Student: The target is the phage XkdN-like protein, with this sequence: MDNKKEMVTIEDILRRKEYFAKKSEETKQLYIPSLDGNIEISKPDRMLCLDAIEMEDAVEGDKYFVYEIVKSPNLKSEKLHAEFGCKDNPLDIVDVLKDNPLDIVDVLFEAGEITDIVKIATKFAGFGVVEEIEDLKN

The starting minibinder is: SEEAFEEILEALEEAREEVVEAAEEERRRARRRGVQRRPAVTFEAAGRRFELKQELSGLVGLRVLDGDVYLFFQDDDPEAFRRAAREVARR

Co-folded model of the target and the binder:
Amino acid sequence: MDNKKEMVTIEDILRRKEYFAKKSEETKQLYIPSLDGNIEISKPDRMLCLDAIEMEDAVEGDKYFVYEIVKSPNLKSEKLHAEFGCKDNPLDIVDVLKDNPLDIVDVLFEAGEITDIVKIATKFAGFGVVEEIEDLKN
Amino acid sequence: SEEAFEEILEALEEAREEVVEAAEEERRRARRRGVQRRPAVTFEAAGRRFELKQELSGLVGLRVLDGDVYLFFQDDDPEAFRRAAREVARR
């Protein structure tokens, strides 16, 4: 690979001052087949990853991760939760989403889509992408 | 050293296969029990002890058990595994 990258200088950083001030706000759009439309996700940080990891159930951890990073549509919308909390089945009107708000993720996404969103988001966060430059080998 | 790197990488690649297989078994077991745990594999290489754990879907964490190195990377990226092995071998 022809990689002629130069050393980053303070001037390089300052030239991009606005970028560094806003990089945590960077987002990415994903096409979701089951929705036939796009969603927008934020860049997850290390603390979100650790919080999701600490959940005993790995499936709930993945759902929590998705719940927190999807910015559009707003999965925390009271309107959205109300609609799925009021079903025609009498047993279904007992506030299912009140007990576990993460269930909205299962309602909106297929299991494989949840897995894919997590994989894309962790890659978007930059896990495992930093490359070491080898020293001169003589 | 280069010998330490190679020993760690070989053991780490074996641990990856074990973690992936354990995760698939946990999915099958969890469907019957309702809770899916995160499998982890401990291994020894170059005189040190390590833990490779599935942290999220597609993401693993490598920890040096007698140190404070803890690296996150993709479980399906061979270059990430090589970089992780090289990083822990430097310590």
């Amino acid at each position: 690979m022809d990689n002629k990258k130069e050393m980053v200088t303070i001037e390089d950083i300052l030239r991009r001052k606005e970028y560094f001030a806003k990089k945590s706000e960077e987002t990415k759009q994903l096409y979701i087949p089951s929705l036939d439309g796009n969603i927008e996700i934020s860049k997850p940080d290390r603390m979100l990853c650790l919080d999701a990891i600490e959940m005993e159930d790995a499936v709930e951890g993945d759902k929590y991760f998705v719940y927190e990073i999807v910015k559009s549509p707003n999965l925390k919308s009271e309107k959205l939760h109300a609609e799925f909390g009021c079903k025609d089945n009498p047993l279904d009107i007992v506030d299912v989403l009140k007990d576990n708000p993460l269930d909205i993720v299962d309602v909106l996404f297929e299991a494989g889509e949840i897995t894919d969103i997590v994989k894309i988001a962790t890659k978007f966060a930059g896990f495992g992408v930093v490359e070491e430059i080898e020293d001169l080998k003589n | 050293s280069e010998e330490a790197f190679e020993e760690i990488l070989e053991a780490l690649e074996e641990a990856r296969e074990e973690v992936v297989e354990a995760a698939e078994e946990e999915r099958r077991r969890a469907r019957r029990r309702g809770v899916q745990r995160r499998p982890a594999v401990t291994f020894e290489a170059a005189g040190r002890r390590f833990e490779l754990k599935q942290e999220l879907s597609g993401l693993v964490g490598l920890r040096v058990l007698d140190g404070d190195v803890y690296l996150f990377f993709q479980d399906d990226d061979p270059e990430a595994f090589r970089r992780a092995a090289r990083e822990v071998a430097r310590r």

Tutor: All the structures and binding changes here come from a computational model, and none is an experimental observation.

Student: What happens with the binder swaps E55Q and D77P?

Tutor: The modelled interaction gets weaker, so the starting design remains the reference. Binder Q55 rests on target I53 just as E55 does, while proline at loop position 77 gives up a faint contact with target G128. Elsewhere, binder R37 gains a salt bridge to target E56, but binder R83 and R90 lose contact with target E131 and E132, respectively. Either swap could be responsible.

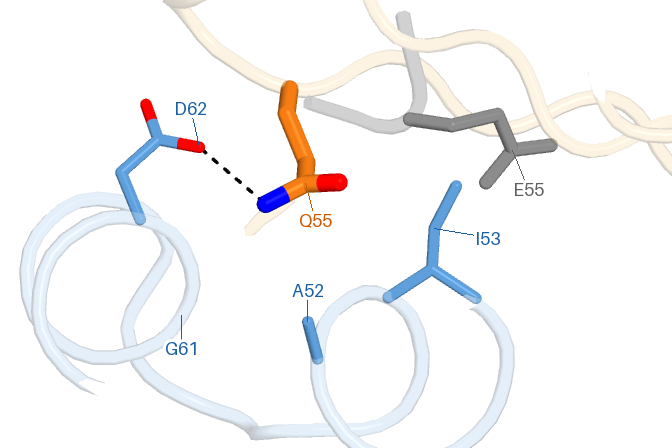
E55Q near target A52, I53, G61 and D62, with the old side chain gray, the new one orange and target residues blue. These views use one predicted model apiece and draw its polar contacts as dashes; the text follows the consensus of the predictions, so the two can differ.

Student: What about S57R?

Tutor: Predicted affinity is lower. In a binder loop, S57 hydrogen-bonds to target D62 through both backbone and side chain, and sits against target T115 and V118. Arginine keeps the backbone bond and adds one to T115, but loses V118 and forms no salt bridge with D62. The spot may be too confined for it.

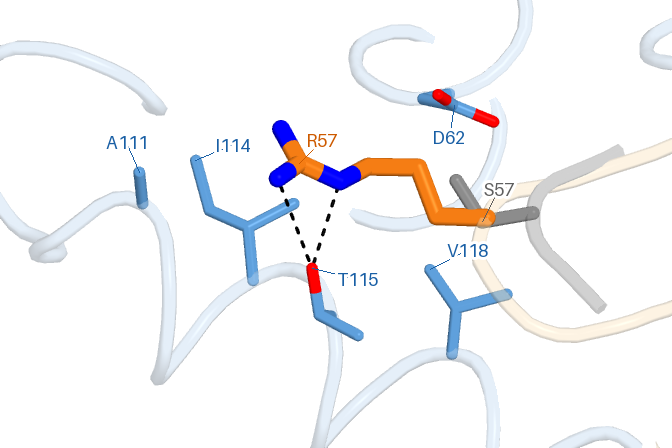
S57R with target D62, T115 and V118.

Student: And R38W?

Tutor: It comes out behind in the prediction. The binder's loop residue R38 hydrogen-bonds to the backbone of target A52, I53 and M55, and lies against I53 and A58. Tryptophan retains only the A58 contact. Arginine's tip can donate hydrogen bonds to several carbonyls at once, which an indole ring cannot match.

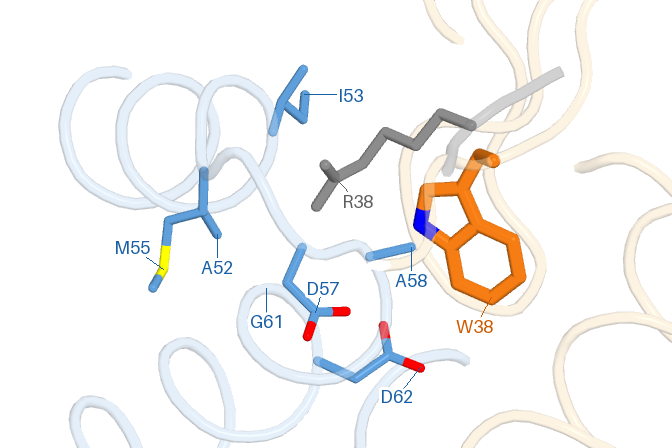
R38W with target A52, I53, M55 and A58.

Student: How do R83V and R86W fare together?

Tutor: They are strongly disfavored by the calculation, which no longer places the binder reliably. Both sit in the binder's second helix. In the reference, R83 hydrogen-bonds to the backbone of target G128 and V130 and leans on E131, while R86 only grazes target E132 and E134. Removing positive charge beside this acidic loop plausibly hurts, though the two effects can't be separated.

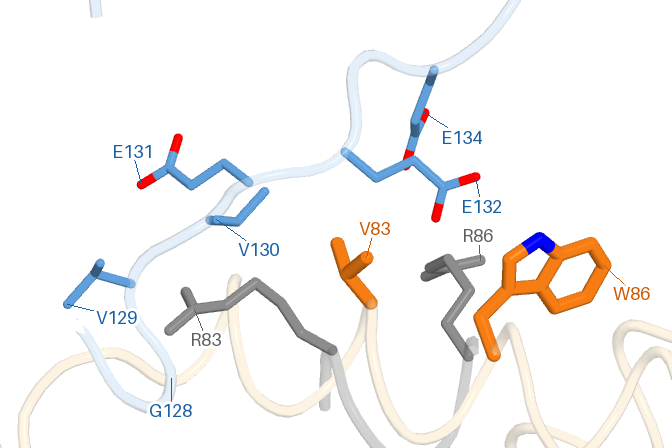
R83V and R86W laid onto the reference pose, beside target G128, V130, E131, E132 and E134.

Student: What do R38Q and R86T do?

Tutor: They are predicted to destabilize the complex. Glutamine still touches target A58 and bonds to the backbone of target M55, but loses A52 and I53, perhaps because it is shorter and has fewer donors. Binder Q36 also loses its backbone bond to A58. Binder position 86 makes only marginal contact before and after, so I suspect R38Q, without being able to isolate it.

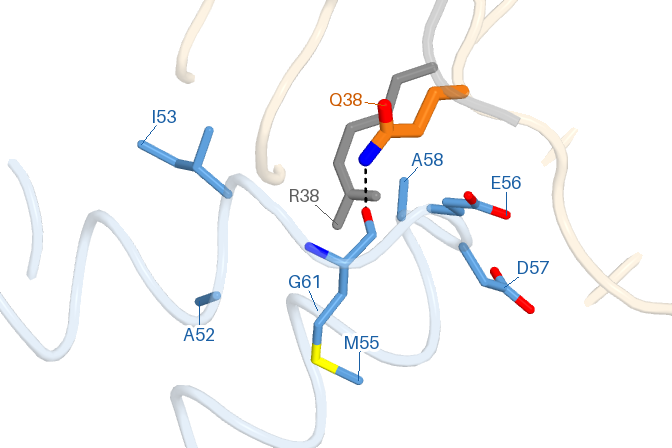
R38Q with target A52, I53, M55 and A58.

Student: Methionine is long and flexible too. How does R38M do?

Tutor: Predicted affinity is much lower, and no dependable binding arrangement emerges. Methionine has no side-chain hydrogen-bond donor to offer the target backbone, which suggests that length and flexibility alone cannot stand in for arginine.

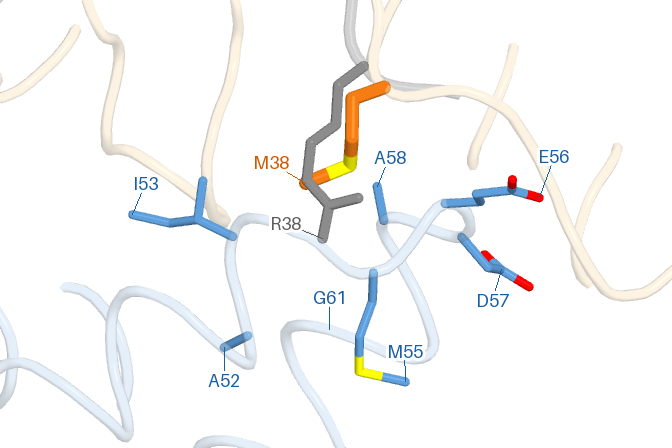
R38M with target A52, I53, M55 and A58.

Student: Take Q36R with L56Y.

Tutor: That pair falls far behind in the prediction, leaving the binder's position uncertain. In the reference, the backbone of binder Q36 bonds to target D57 and A58, and the residue touches target V59. Binder L56, on the second strand, nestles against target I53, F65 and V118. Tyrosine may be too large or polar for that hydrophobic patch, but Q36R could also contribute.

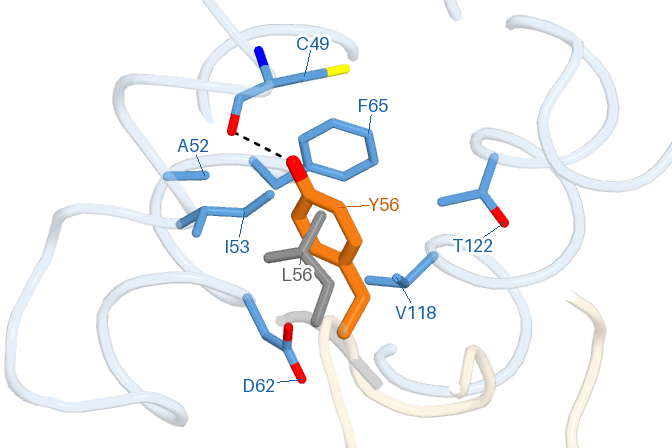
L56Y with target I53, F65 and V118.

Student: What does R90Y change?

Tutor: Predicted affinity is about the same, and the reference stays. Binder R90 forms a salt bridge with target E132, whereas tyrosine finds no lasting partner. This bridge near the binder's end seems dispensable, perhaps because water competes well for exposed charges.

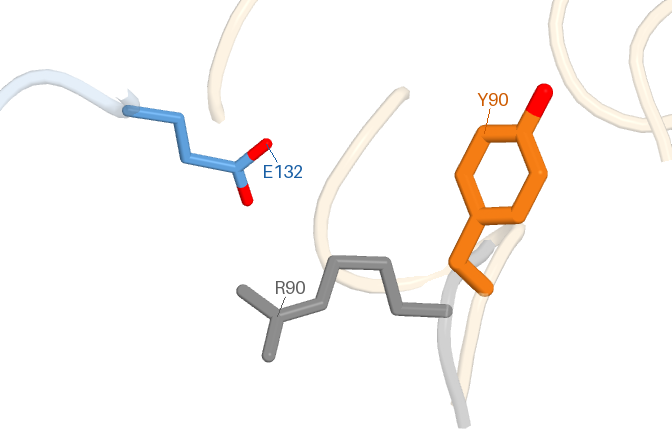
R90Y with target E132.

Student: And F72K?

Tutor: The calculation rates it level with the reference, so it isn't adopted. On the binder's fourth strand, F72 lies against target R46, L50, I53 and F127, and lysine keeps only F127. Losing so much packing would ordinarily carry a cost, and the contacts don't explain why it doesn't here.

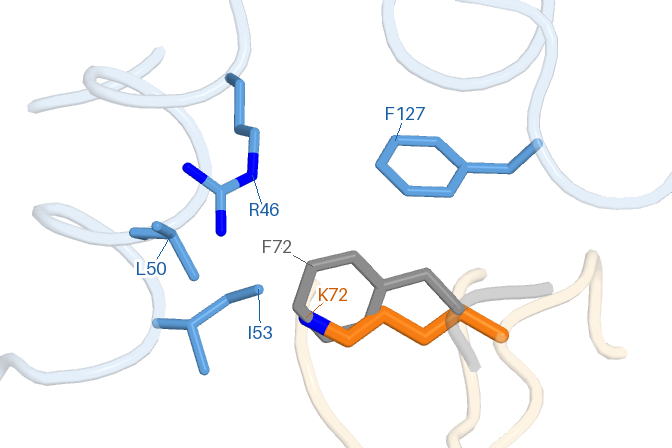
F72K with target R46, L50, I53 and F127.

Student: What comes of R38V?

Tutor: The modelled interaction gets much weaker, with no trustworthy placement of the binder. Valine is short, branched and nonpolar, so it cannot replace the bonds from binder R38 to the backbone of target A52, I53 and M55. That loss is the likely cause.

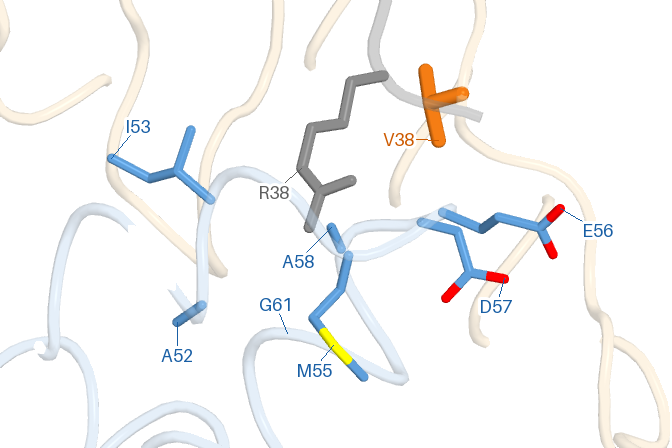
R38V with target A52, I53, M55 and A58.

Student: How about Q36M and Q74P?

Tutor: They come out ahead in the prediction, and this design becomes the reference. Binder M36 preserves the backbone bonds to target D57 and A58, and now packs against A58 as well as V59, a nonpolar pair that suits methionine. On the fourth strand, binder position 74 trades a hydrogen bond with target T122 for proline's contact with target K123. Binder D76 also gains a salt bridge to K123. Either swap, or both, may supply the benefit.

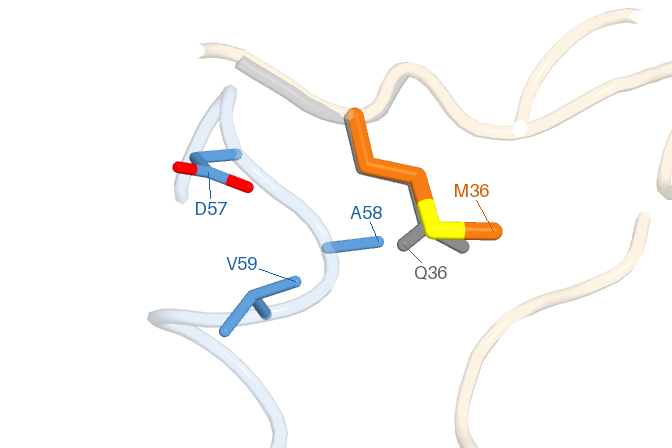
Q36M with target D57, A58 and V59.

Student: What is the effect of E87R on that design?

Tutor: The modelled interaction gets stronger, and the swap joins the reference. In the binder's second helix, E87 puts a negative charge close to target E132. Arginine reverses that charge and rests against E132. No salt bridge appears between them, so relief of repulsion is a reasonable explanation.

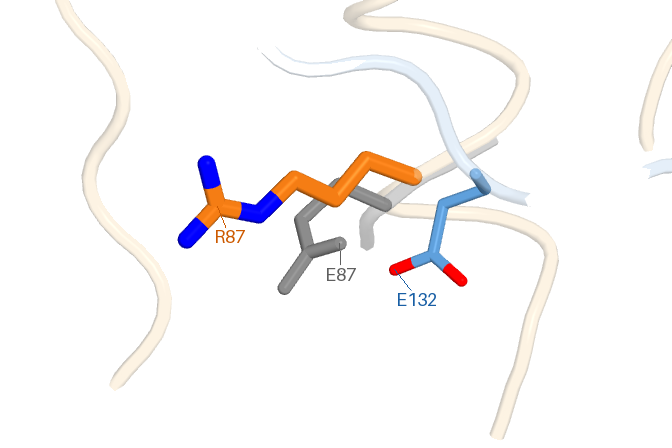
E87R with target E132.

Student: Suppose we add R38L and E55D.

Tutor: Predicted affinity is far lower. Leucine touches target A58 but makes none of arginine's bonds to the target backbone. Binder D55 loses the contact that E55 has with target I53, and brings its charge near the like-charged target D62. Binder M36 and L56 also stop packing on target A58 and V118, respectively. Both swaps look costly, in unknown proportions.

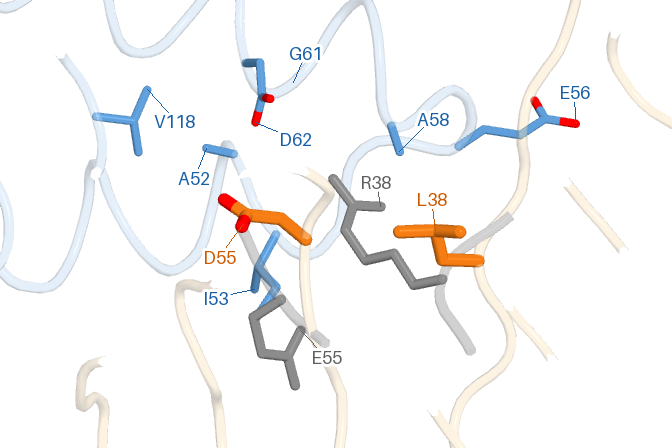
R38L and E55D with target A52, I53, A58 and D62.

Student: And R38A with D76Y?

Tutor: The calculation heavily disfavors them and cannot settle on a bound arrangement. Alanine removes the group with which binder R38 grips the target backbone, and tyrosine removes the charge that pairs binder D76 with target K123. Earlier rounds suggest that losing R38 could be enough, so this says little about D76.

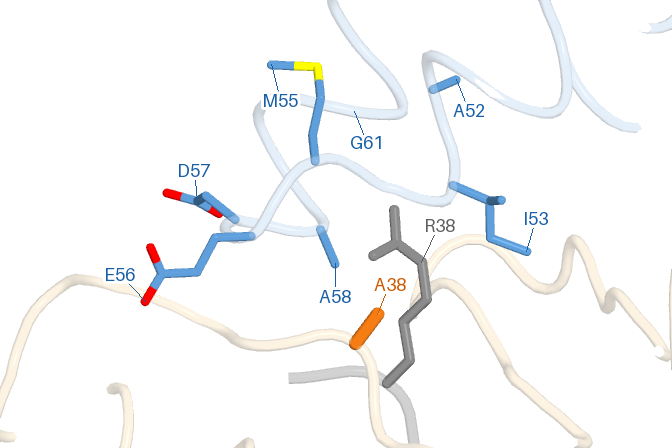
R38A with target A52, I53, M55 and A58.

Student: What happens with S57A and D68P?

Tutor: They are predicted to stabilize the complex, and both are carried into the reference. Binder A57 gives up serine's side-chain bond to target D62, yet keeps the backbone bond and the packing against target T115 and V118. The hydroxyl therefore seems unnecessary. Binder position 68 has no persistent target contact as either residue, though proline might stiffen its loop. Meanwhile, binder L56 shifts from target V118 to C49, and binder Y70 gains a backbone bond to target R46. Neither swap can be credited alone.

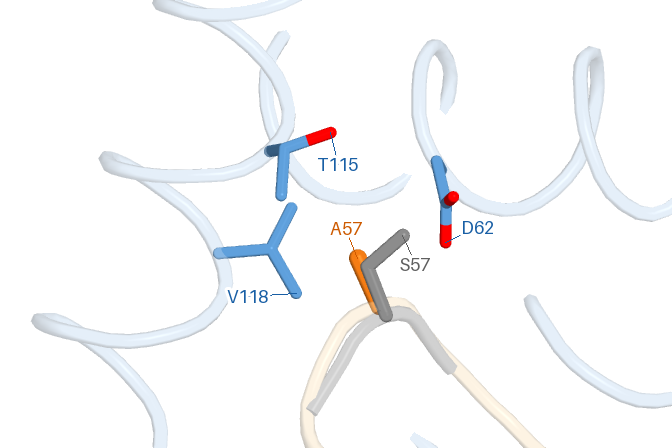
S57A with target D62, T115 and V118.

Student: From there, what do A57V and Y70R do?

Tutor: The modelled interaction weakens sharply. Valine keeps alanine's contacts and also presses against target D62, while binder R70 loses the bond to target R46 and merely brushes target I53. Binder L56 moves back from target C49 to V118, binder F72 leaves R46, and binder R37 loses a salt bridge with target E56. Crowding at position 57 would fit the S57R result, but Y70R may matter as much.

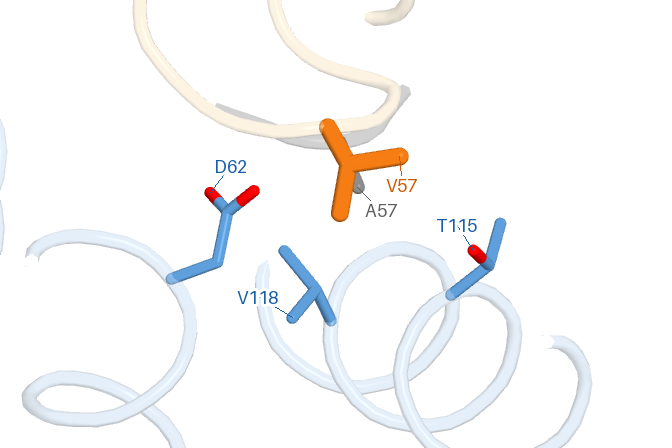
A57V with target D62, T115 and V118.

Student: How do L56F and P74Q compare with the reference?

Tutor: They come out far behind in the prediction. Phenylalanine keeps leucine's contacts with target C49, I53 and F65 and adds A52, V118 and T122. Binder Q74 regains its bond to target T122 while still touching K123, and binder R83 and R86 gain salt bridges to target E131 and D135. However, binder A57 loses its backbone bond to target D62, and binder Y70 and F72 both lose target R46. The ring may wedge its neighbors out of place, though the loss of proline is mixed in. Added contacts need not mean a better fit.

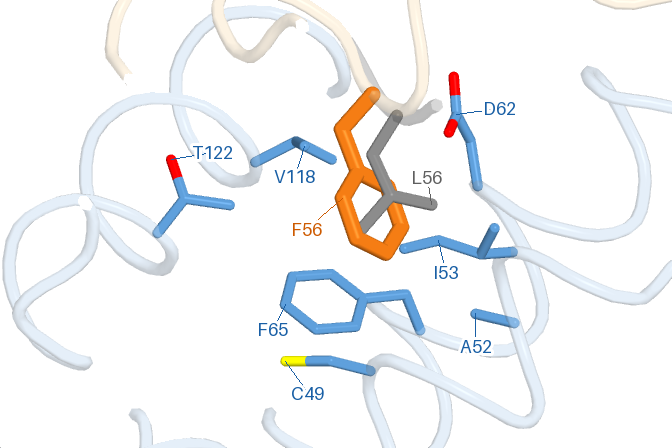
L56F with target C49, A52, I53, F65, V118 and T122.

Student: What about P74K and D76S?

Tutor: They are predicted to destabilize the complex severely, and the binder's placement becomes unreliable. In the reference, binder P74 rests on target K123 and binder D76 pairs with its charge. These swaps put a positive charge near that lysine and remove its negative partner, a plausible joint cause.

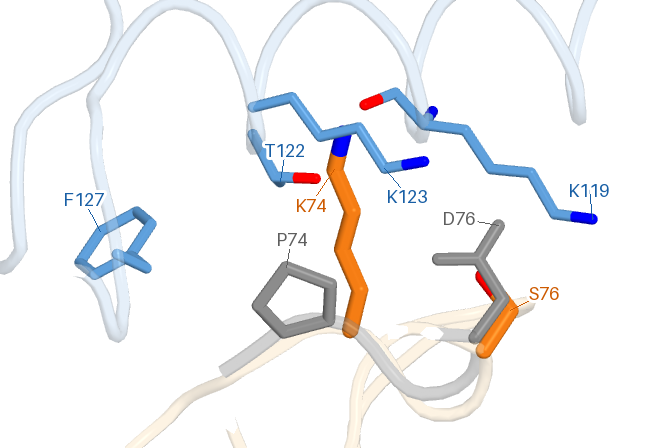
P74K and D76S laid onto the reference pose, beside target K119, T122, K123 and F127.

Student: Which design is best overall?

Tutor: The one carrying Q36M, S57A, D68P, Q74P and E87R. Its predicted affinity is much higher than the starting design's, and its interface is modelled with confidence. Its sequence is: SEEAFEEILEALEEAREEVVEAAEEERRRARRRGVMRRPAVTFEAAGRRFELKQELAGLVGLRVLDGPVYLFFPDDDPEAFRRAARRVARR

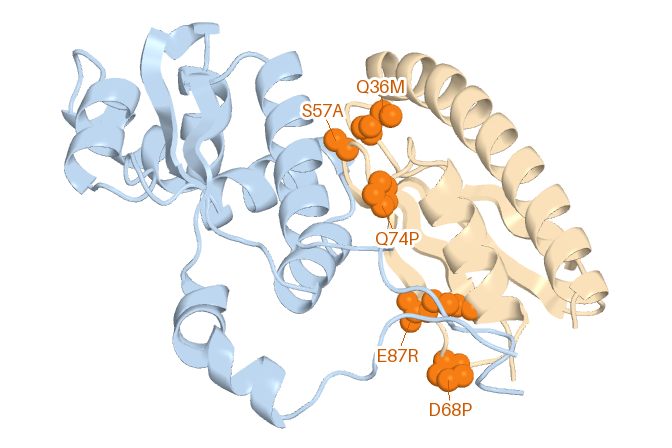
The whole final complex, with the target pale blue, the binder pale orange and the side chains that differ from the start as orange spheres.

Student: So what does this target want from a binder?

Tutor: Most clearly, the predictions favor arginine at binder position 38, bonding to the backbone of target A52, I53 and M55. Every design that replaces it falls behind. Nearby, they favor binder M36, with backbone bonds to target D57 and A58 and a nonpolar side chain against V59.

They also favor modest size in the middle of the interface: binder L56 against target C49, I53 and F65, and a small residue such as alanine at binder position 57, bonded through its backbone to target D62. Binder L59 and F72 cover target F127, although position 72 tolerates lysine. Target K123 is well matched by binder P74 and D76, and the acidic target loop around E131, E132 and E134 by arginines at binder positions 83, 86 and 87, with R90 apparently optional.

The predictions argue against aromatic rings at binder position 56, larger side chains at 57, and like charges facing target D62, K123 or E132. Much of that evidence comes from paired swaps, so the firmest lessons are the ones single swaps support: keep R38, avoid arginine at position 57, and use arginine in place of glutamate at position 87.